# Mutating a nanobody against an HPr family phosphocarrier protein

Target, an HPr family phosphocarrier protein from Acetobacteraceae: MSQDLFVRELRIVNRLGLHARAAAKLVTTAEGYEAETTVERAGNVVSALSIMGLMMLGAGEGETILVRSHGQQAREALEAVVALISDGFGERD

Starting nanobody: QVQLQESGGGLVQPGGSLRLSCAASGDVVRIYESGWYRQAPGHQRELVAVKSPSGSTTYTESVKGRFTISRDNARKMVYLQMNSLKPEDTAVYYCNAAIRRSGSPPEIFRTYWGQGTQVTVSS

Predicted starting complex, target first:
């Protein structure tokens, strides 16, 4: 069954960026949906289910990333990931 | 090094068919996510079809039911079968793929684009 692809460009807003704890939250959020979510920075694409990949991306405060979700729950997955990132991964800065 | 090379474009009458091919050459360990985009003169490049790592497909509404994306991982090929072509399908078609190279961490895929192939649909 064909699924829609949803894409959002986002800016990292928390001081520590996409570090280990933030990456773990992103993985937990993304894995709750029937969708394949990826994160891209500077031409590098990683799975949103890979803590190592997310950390290797090196996305720091103020940097732009592209998030894509594909699959049956792609819209819901993208919205949840966007909310997490926009909330700075829940980190007080 | 990785290169994407499209082929199969050309001139076709309305209602006709074409099959576009995209060959990934060089240091290609895996094609992770792949797709086709098109750009008509005076327009922005738009998505046509995407195939996810698991094989799920997404098509822009104007081509649903007429176009089919497929991938041959062993041959490192991505295809777009275009049926029932219309004049509004006239554009340069670009292959796009996220690809893992040897020596890269298994989590990292680089995005590549082909140079494009012209498809013209006219009587």

The site spans several strands of the target, with neighboring loops and a helix. On one side, the nanobody's CDR2 meets target E36, H70 and the N-terminal segment, while binder E33 in CDR1 forms a salt bridge with target R68. On the other, CDR3 pairs its backbone with target G43 and V45 and reaches the helix carrying M52, G53 and M56.

All structures and outcomes here are computed, and none is an experimental measurement. Numbering runs sequentially along each chain and follows no antibody scheme. Mutations are always in the nanobody, and each variant is compared with the parent sequence, the best design up to that point.

## 1. S52R

S52R ranks far lower than the parent sequence. In CDR2, S52 hydrogen-bonds to target E36 and rests against target H70. Arginine could in principle pair with that glutamate, but the variant has no reliable docking arrangement, suggesting that the long side chain does not fit.

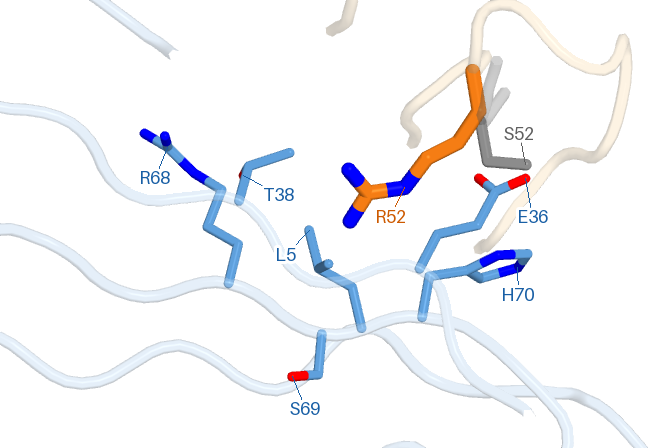
S52R near target E36, R68 and H70, with the old side chain in gray, the new one in orange and target residues in blue. In every panel, a dashed line is a polar contact in that particular model; the description keeps to bonds found in a majority of the models.

## 2. S52E

S52E is also predicted to diminish binding sharply. Serine's hydrogen bond to target E36 gives way to an uncertain placement of the whole nanobody. Repulsion between glutamates may contribute, but since both charges fare badly here, size is the simpler explanation.

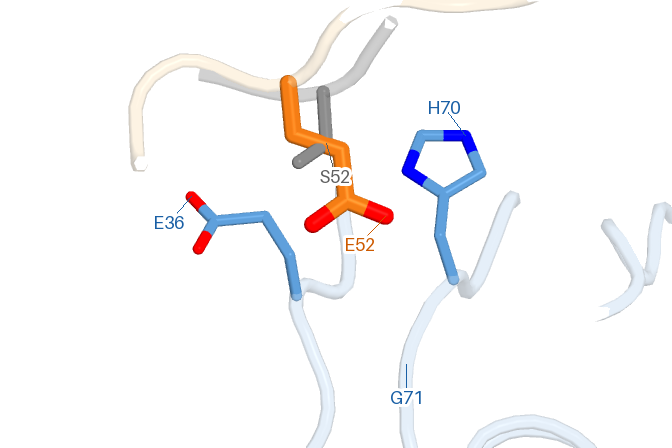
S52E with target E36, H70 and G71.

## 3. T57R + R110L

T57R + R110L ranks far worse and yields no dependable complex. T57 in CDR2 only grazes target Q3 and H70, whereas R110 in CDR3 makes a hydrogen bond to target N44 that a leucine side chain cannot supply. That loss is a plausible cause, though the mutations are not separated here.

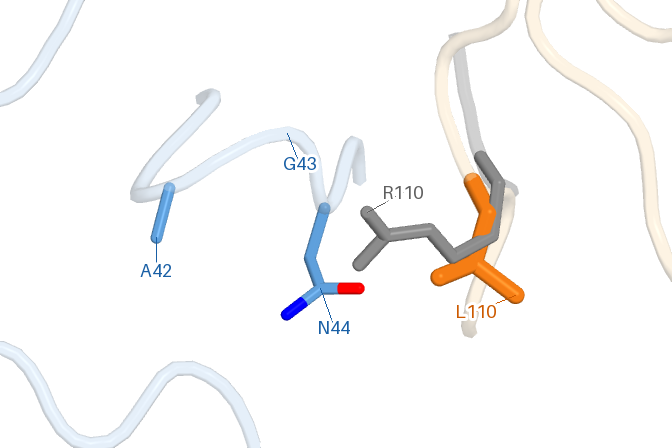
R110L beside target A42, G43 and N44.

## 4. Y59R

Y59R ranks about level with the parent sequence, which stays in place. Neither tyrosine nor arginine at this CDR2 position holds a steady contact with the target. Binder E33 and V50 pick up contacts with target H70, to no evident advantage.

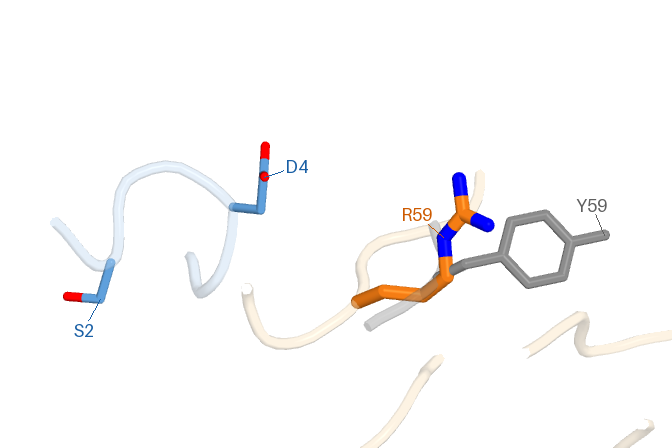
Y59R with target S2 and D4.

## 5. T58A

Binding is predicted to diminish with T58A. This CDR2 threonine lies against target D4 and L5 and hydrogen-bonds to H70. Alanine touches target Q3 and H70 but lacks the hydroxyl for that bond. Binder S52 also loses its packing on target H70, and binder S54 its backbone hydrogen bond to target E36, so threonine may help seat the whole loop.

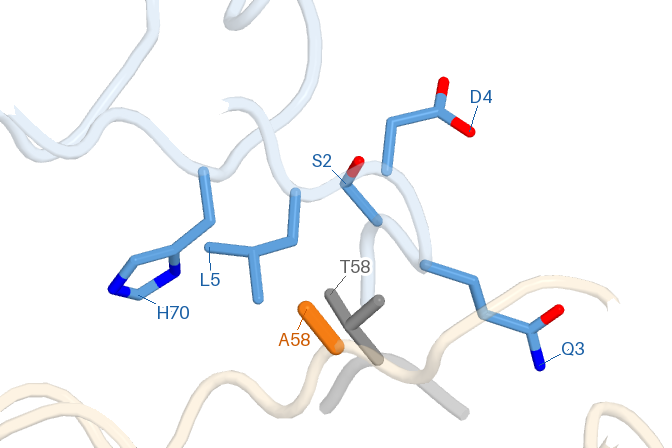
T58A among target Q3, D4, L5 and H70.

## 6. R110H + T111H

R110H + T111H ranks much lower, and the nanobody has no settled position on the target. In the parent sequence, R110 hydrogen-bonds to target N44 and T111 pairs backbone to backbone with target G43. Histidine is shorter than arginine and bulkier than threonine, so either mutation could disturb this stretch of CDR3.

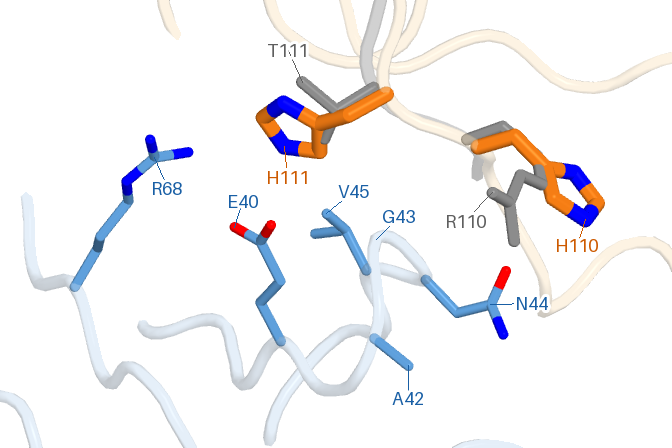
R110H and T111H with target E40, G43, N44 and V45.

## 7. E33G + A98S

A steep drop in binding is predicted for E33G + A98S. Glycine removes the side chain that forms the salt bridge with target R68, while serine puts a polar group where A98 in CDR3 meets hydrophobic target V45. No trustworthy pose emerges, and the effect cannot be assigned to either mutation alone.

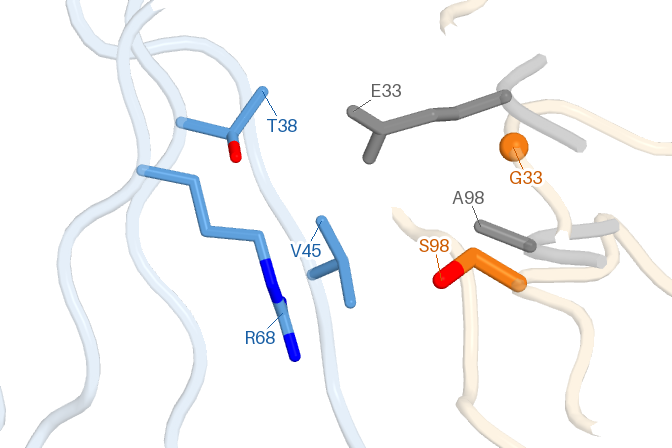
E33G and A98S with target T38, V45 and R68.

## 8. R110S

R110S ranks far worse, again without a well-defined complex. This time the arginine is replaced on its own, showing that the position matters. Serine can form hydrogen bonds, but it probably lacks the reach to reproduce the one between R110 and target N44.

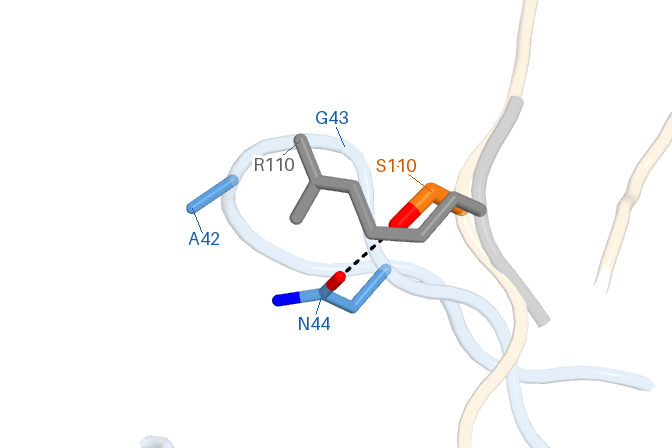
R110S next to target A42, G43 and N44.

## 9. V50G

V50G is predicted to boost binding greatly and becomes the parent sequence. At the base of CDR2, valine packs against target L5, while glycine merely brushes target H70. The gains appear elsewhere: binder E33 now packs against target T38 and hydrogen-bonds to both T38 and H70, although binder T58 loses its bond to that histidine. Removing the side chain may give the two surfaces room to settle together.

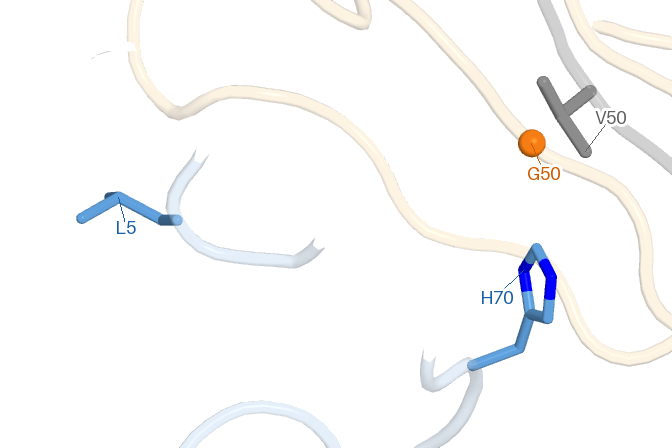
V50G with target L5 and H70.

## 10. F109E

F109E ranks far below the new parent sequence. F109 in CDR3 forms a backbone hydrogen bond with target V45 and also packs against it. With glutamate, the binding mode is unresolved. A charged side chain is probably a poor neighbor for valine, even though the backbone could in principle still pair.

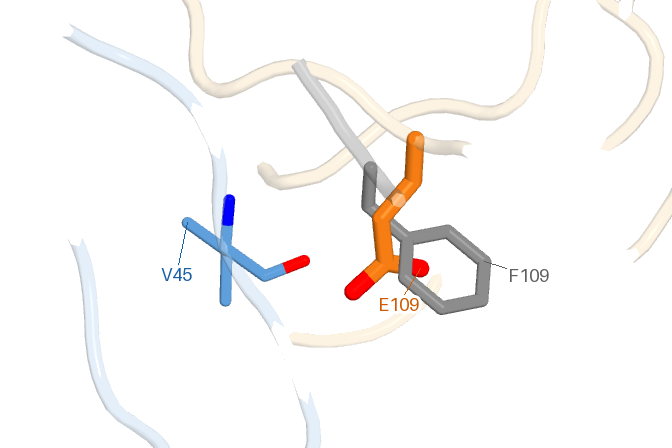
F109E near target V45, with the variant overlaid on the parent sequence's pose.

## 11. F109L

F109L, too, is predicted to diminish binding severely. Leucine keeps the hydrophobic character, yet no reliable pose replaces the one in which phenylalanine meets target V45. Taken with F109E, this suggests that the ring's size or shape matters, perhaps by holding CDR3 in position for backbone pairing.

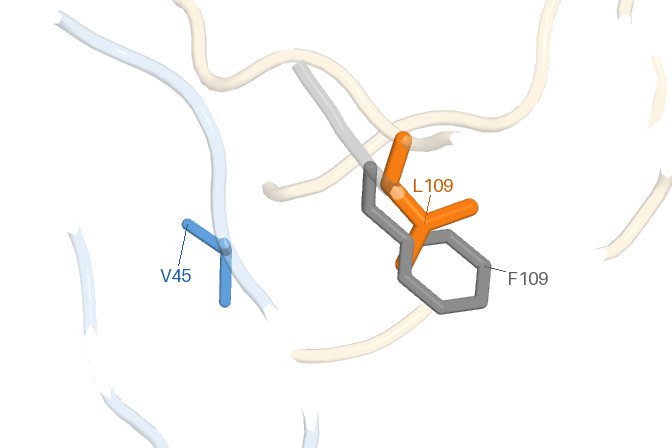
F109L near target V45, superimposed on the pose of the parent sequence.

## 12. Y59F

Y59F leaves the ranking essentially unchanged and is not carried forward. With or without its hydroxyl, the ring makes only glancing contact with target F6. Like Y59R, this points to a tolerant position at the margin of the interface.

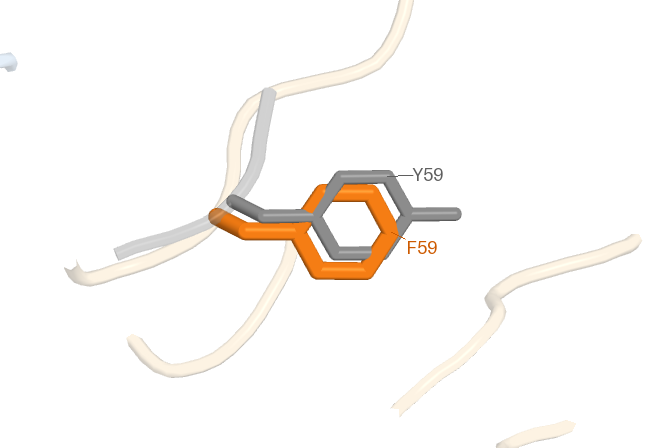
Y59F, with no target residue close enough to be drawn.

## 13. T111S

T111S ranks better and is adopted as the parent sequence. Serine preserves the packing and backbone hydrogen bond with target G43, but gives up threonine's packing and hydrogen bond with target E40. Binder Y32 also loses contact with target V45. These losses do not explain the gain, though a smaller, unbranched side chain may sit more easily beside the target loop.

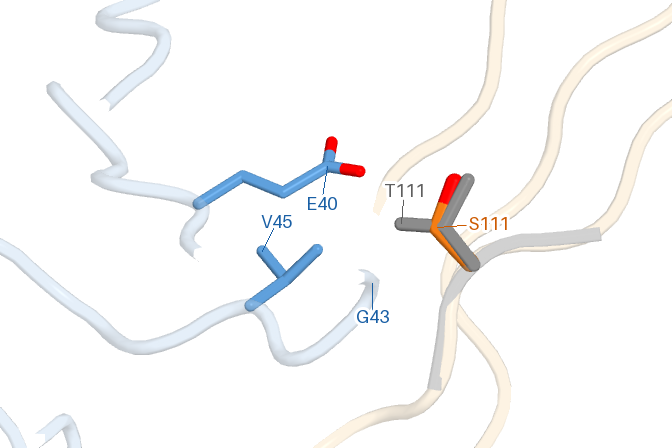
T111S with target E40, G43 and V45.

## 14. S52R

S52R, now on a parent sequence carrying V50G + T111S, again ranks far lower. Arginine keeps contact with target H70 but loses serine's packing and hydrogen bond with target E36. The nanobody shifts: binder L47 and T58 find new contacts, while binder E33 loses its hydrogen bonds to target T38 and H70. Any room created by V50G seems insufficient for arginine.

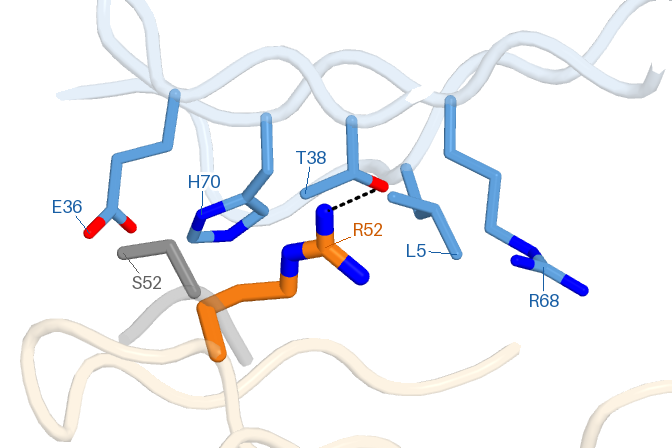
S52R with target L5, E36, T38, R68 and H70.

## 15. E33I + S52R

E33I + S52R is predicted to diminish binding by a wide margin. Isoleucine only skims target T38, without glutamate's hydrogen bonds to T38 and H70 or its salt bridge to R68. Binder R52 lies against target E36 and H70 but forms no hydrogen bond. The pose moves, and framework residues Y37 and L47 lose contacts with target R68 and V7, respectively. Because S52R is damaging alone, the cost of E33I remains unclear.

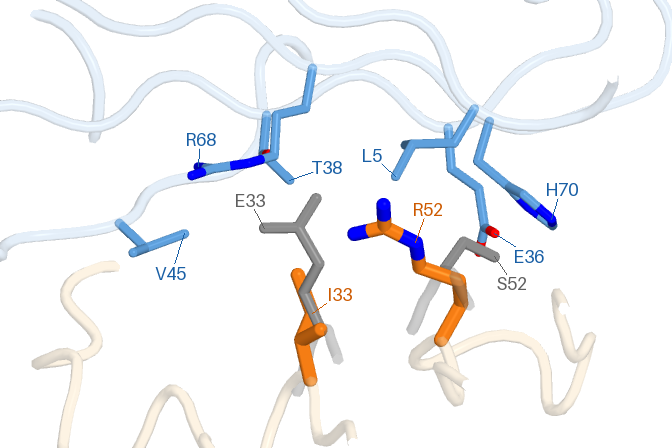
E33I and S52R among target E36, T38, R68 and H70.

## 16. P53A + R100E

P53A + R100E ranks higher, and both mutations enter the parent sequence. Position 53 in CDR2 stays in faint contact with target E36, and position 100 in CDR3 has no lasting target contact before or after.

Elsewhere, binder L47 gains packing on target F6, and binder T58 packs against and hydrogen-bonds to target H70. Binder E33 loses its salt bridge to target R68 and its bond to H70, and binder S56 its bond to target E36. The benefit looks indirect, perhaps through loop flexibility or overall charge, and neither mutation can be singled out.

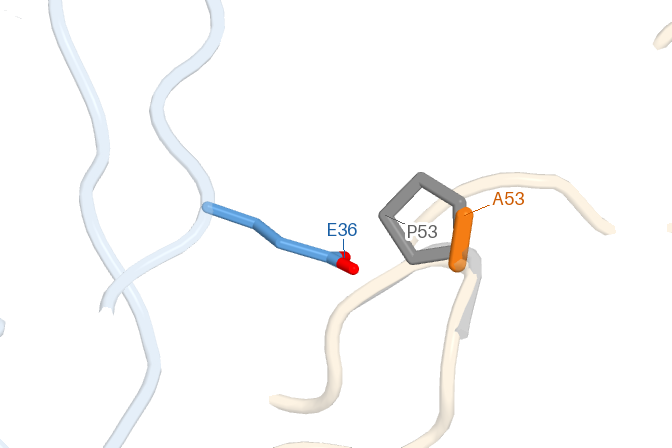
P53A beside target E36.

## 17. G50E

G50E ranks far worse. Where glycine scarcely reaches target H70, glutamate packs against it and adds a salt bridge to target R68. However, binder L47 loses its packing on target F6 and V7, and binder E33 its packing on target H70. As with the original valine, a side chain here seems to obstruct a better overall fit, a cost the salt bridge does not repay.

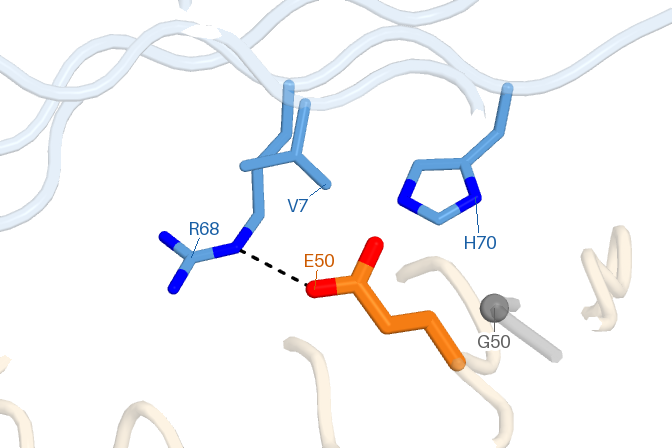
G50E with target V7, R68 and H70.

## 18. S52T

S52T is predicted to diminish binding greatly. Threonine retains serine's hydrogen bond to target E36 and its packing on E36 and H70, so the local contacts do not explain the result. Farther away, binder L47 trades target F6 for L5, binder T58 loses target F6, and binder N96 loses its hydrogen bond to target R68. Even an extra methyl group may be enough to disturb the fit.

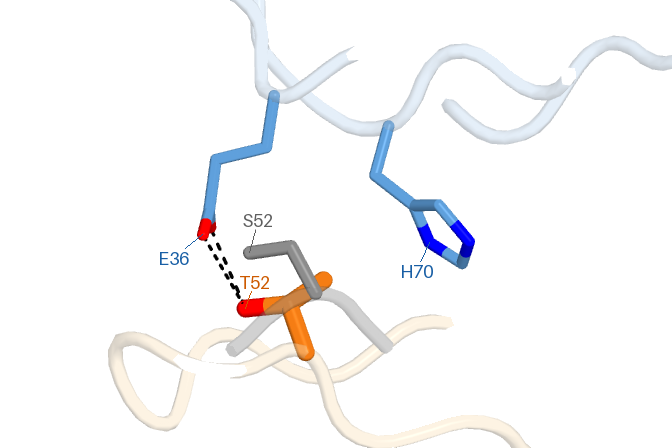
S52T with target E36 and H70.

## 19. S56G + S111V

S56G + S111V ranks lower, so the parent sequence stands. Position 56 in CDR2 exchanges slight contact with target H70 and G71 for slight contact with Q3. Valine at 111 keeps the packing and backbone bond with target G43. The nanobody repositions, with binder T57 and T58 bonding to the backbone of target Q3, while binder E33 loses packing on target T38 and H70 and binder Y37 its bond to target R68. Either a looser CDR2 or renewed branching at 111 could be responsible.

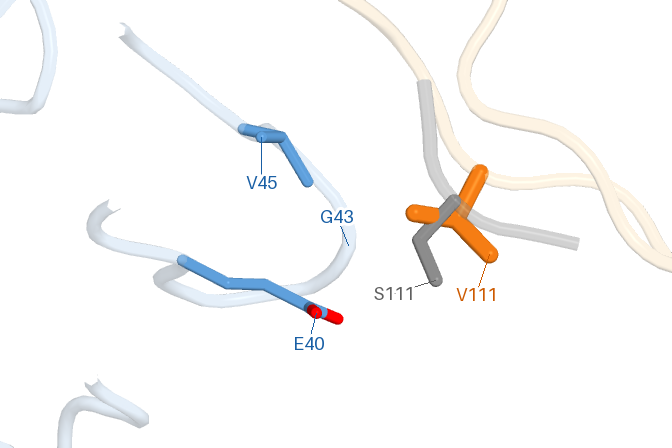
S111V next to target E40, G43 and V45.

## The final design

The best design carries V50G + P53A + R100E + T111S. It ranks far better than the starting nanobody, and its interface is predicted with confidence.

Final sequence: QVQLQESGGGLVQPGGSLRLSCAASGDVVRIYESGWYRQAPGHQRELVAGKSASGSTTYTESVKGRFTISRDNARKMVYLQMNSLKPEDTAVYYCNAAIERSGSPPEIFRSYWGQGTQVTVSS

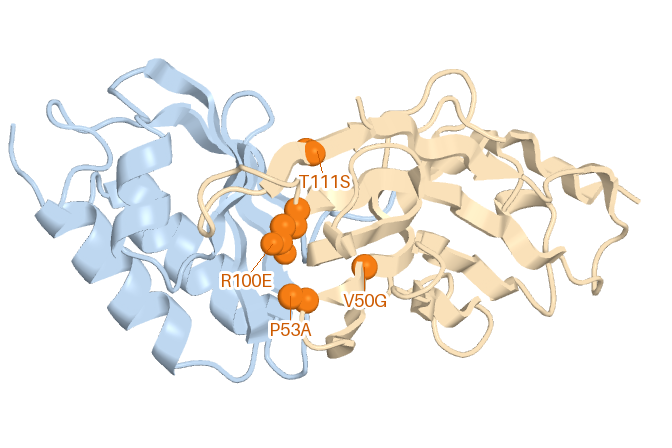
The final complex, with the target in pale blue, the nanobody in pale orange and side chains that differ from the start as orange spheres.

## What this target wants

Around target E36 and H70, the predictions favor a compact CDR2 with small hydroxyl side chains. Binder S52 and S54 hydrogen-bond to target E36, and binder T58 to target H70. Position 52 does best as serine, position 58 prefers threonine to alanine, and position 50 does best as glycine. In the final model, binder E33 bonds to target T38, binder Y37 and N96 bond to target R68, and hydrophobic binder L47 covers target F6 and V7, though none of these is tested alone.

Along target G43 to V45, the predictions favor backbone pairing with CDR3, supported by aromatic F109, the long polar side chain of R110 and a small serine at 111. Binder P105, E107 and I108 extend the interface onto target M56. Binder position 59 tolerates both replacements tried.

The changes predicted to be most clearly worth avoiding are added bulk at binder positions 50 and 52, even when it offers a complementary charge, and loss of the ring at 109 or the arginine at 110.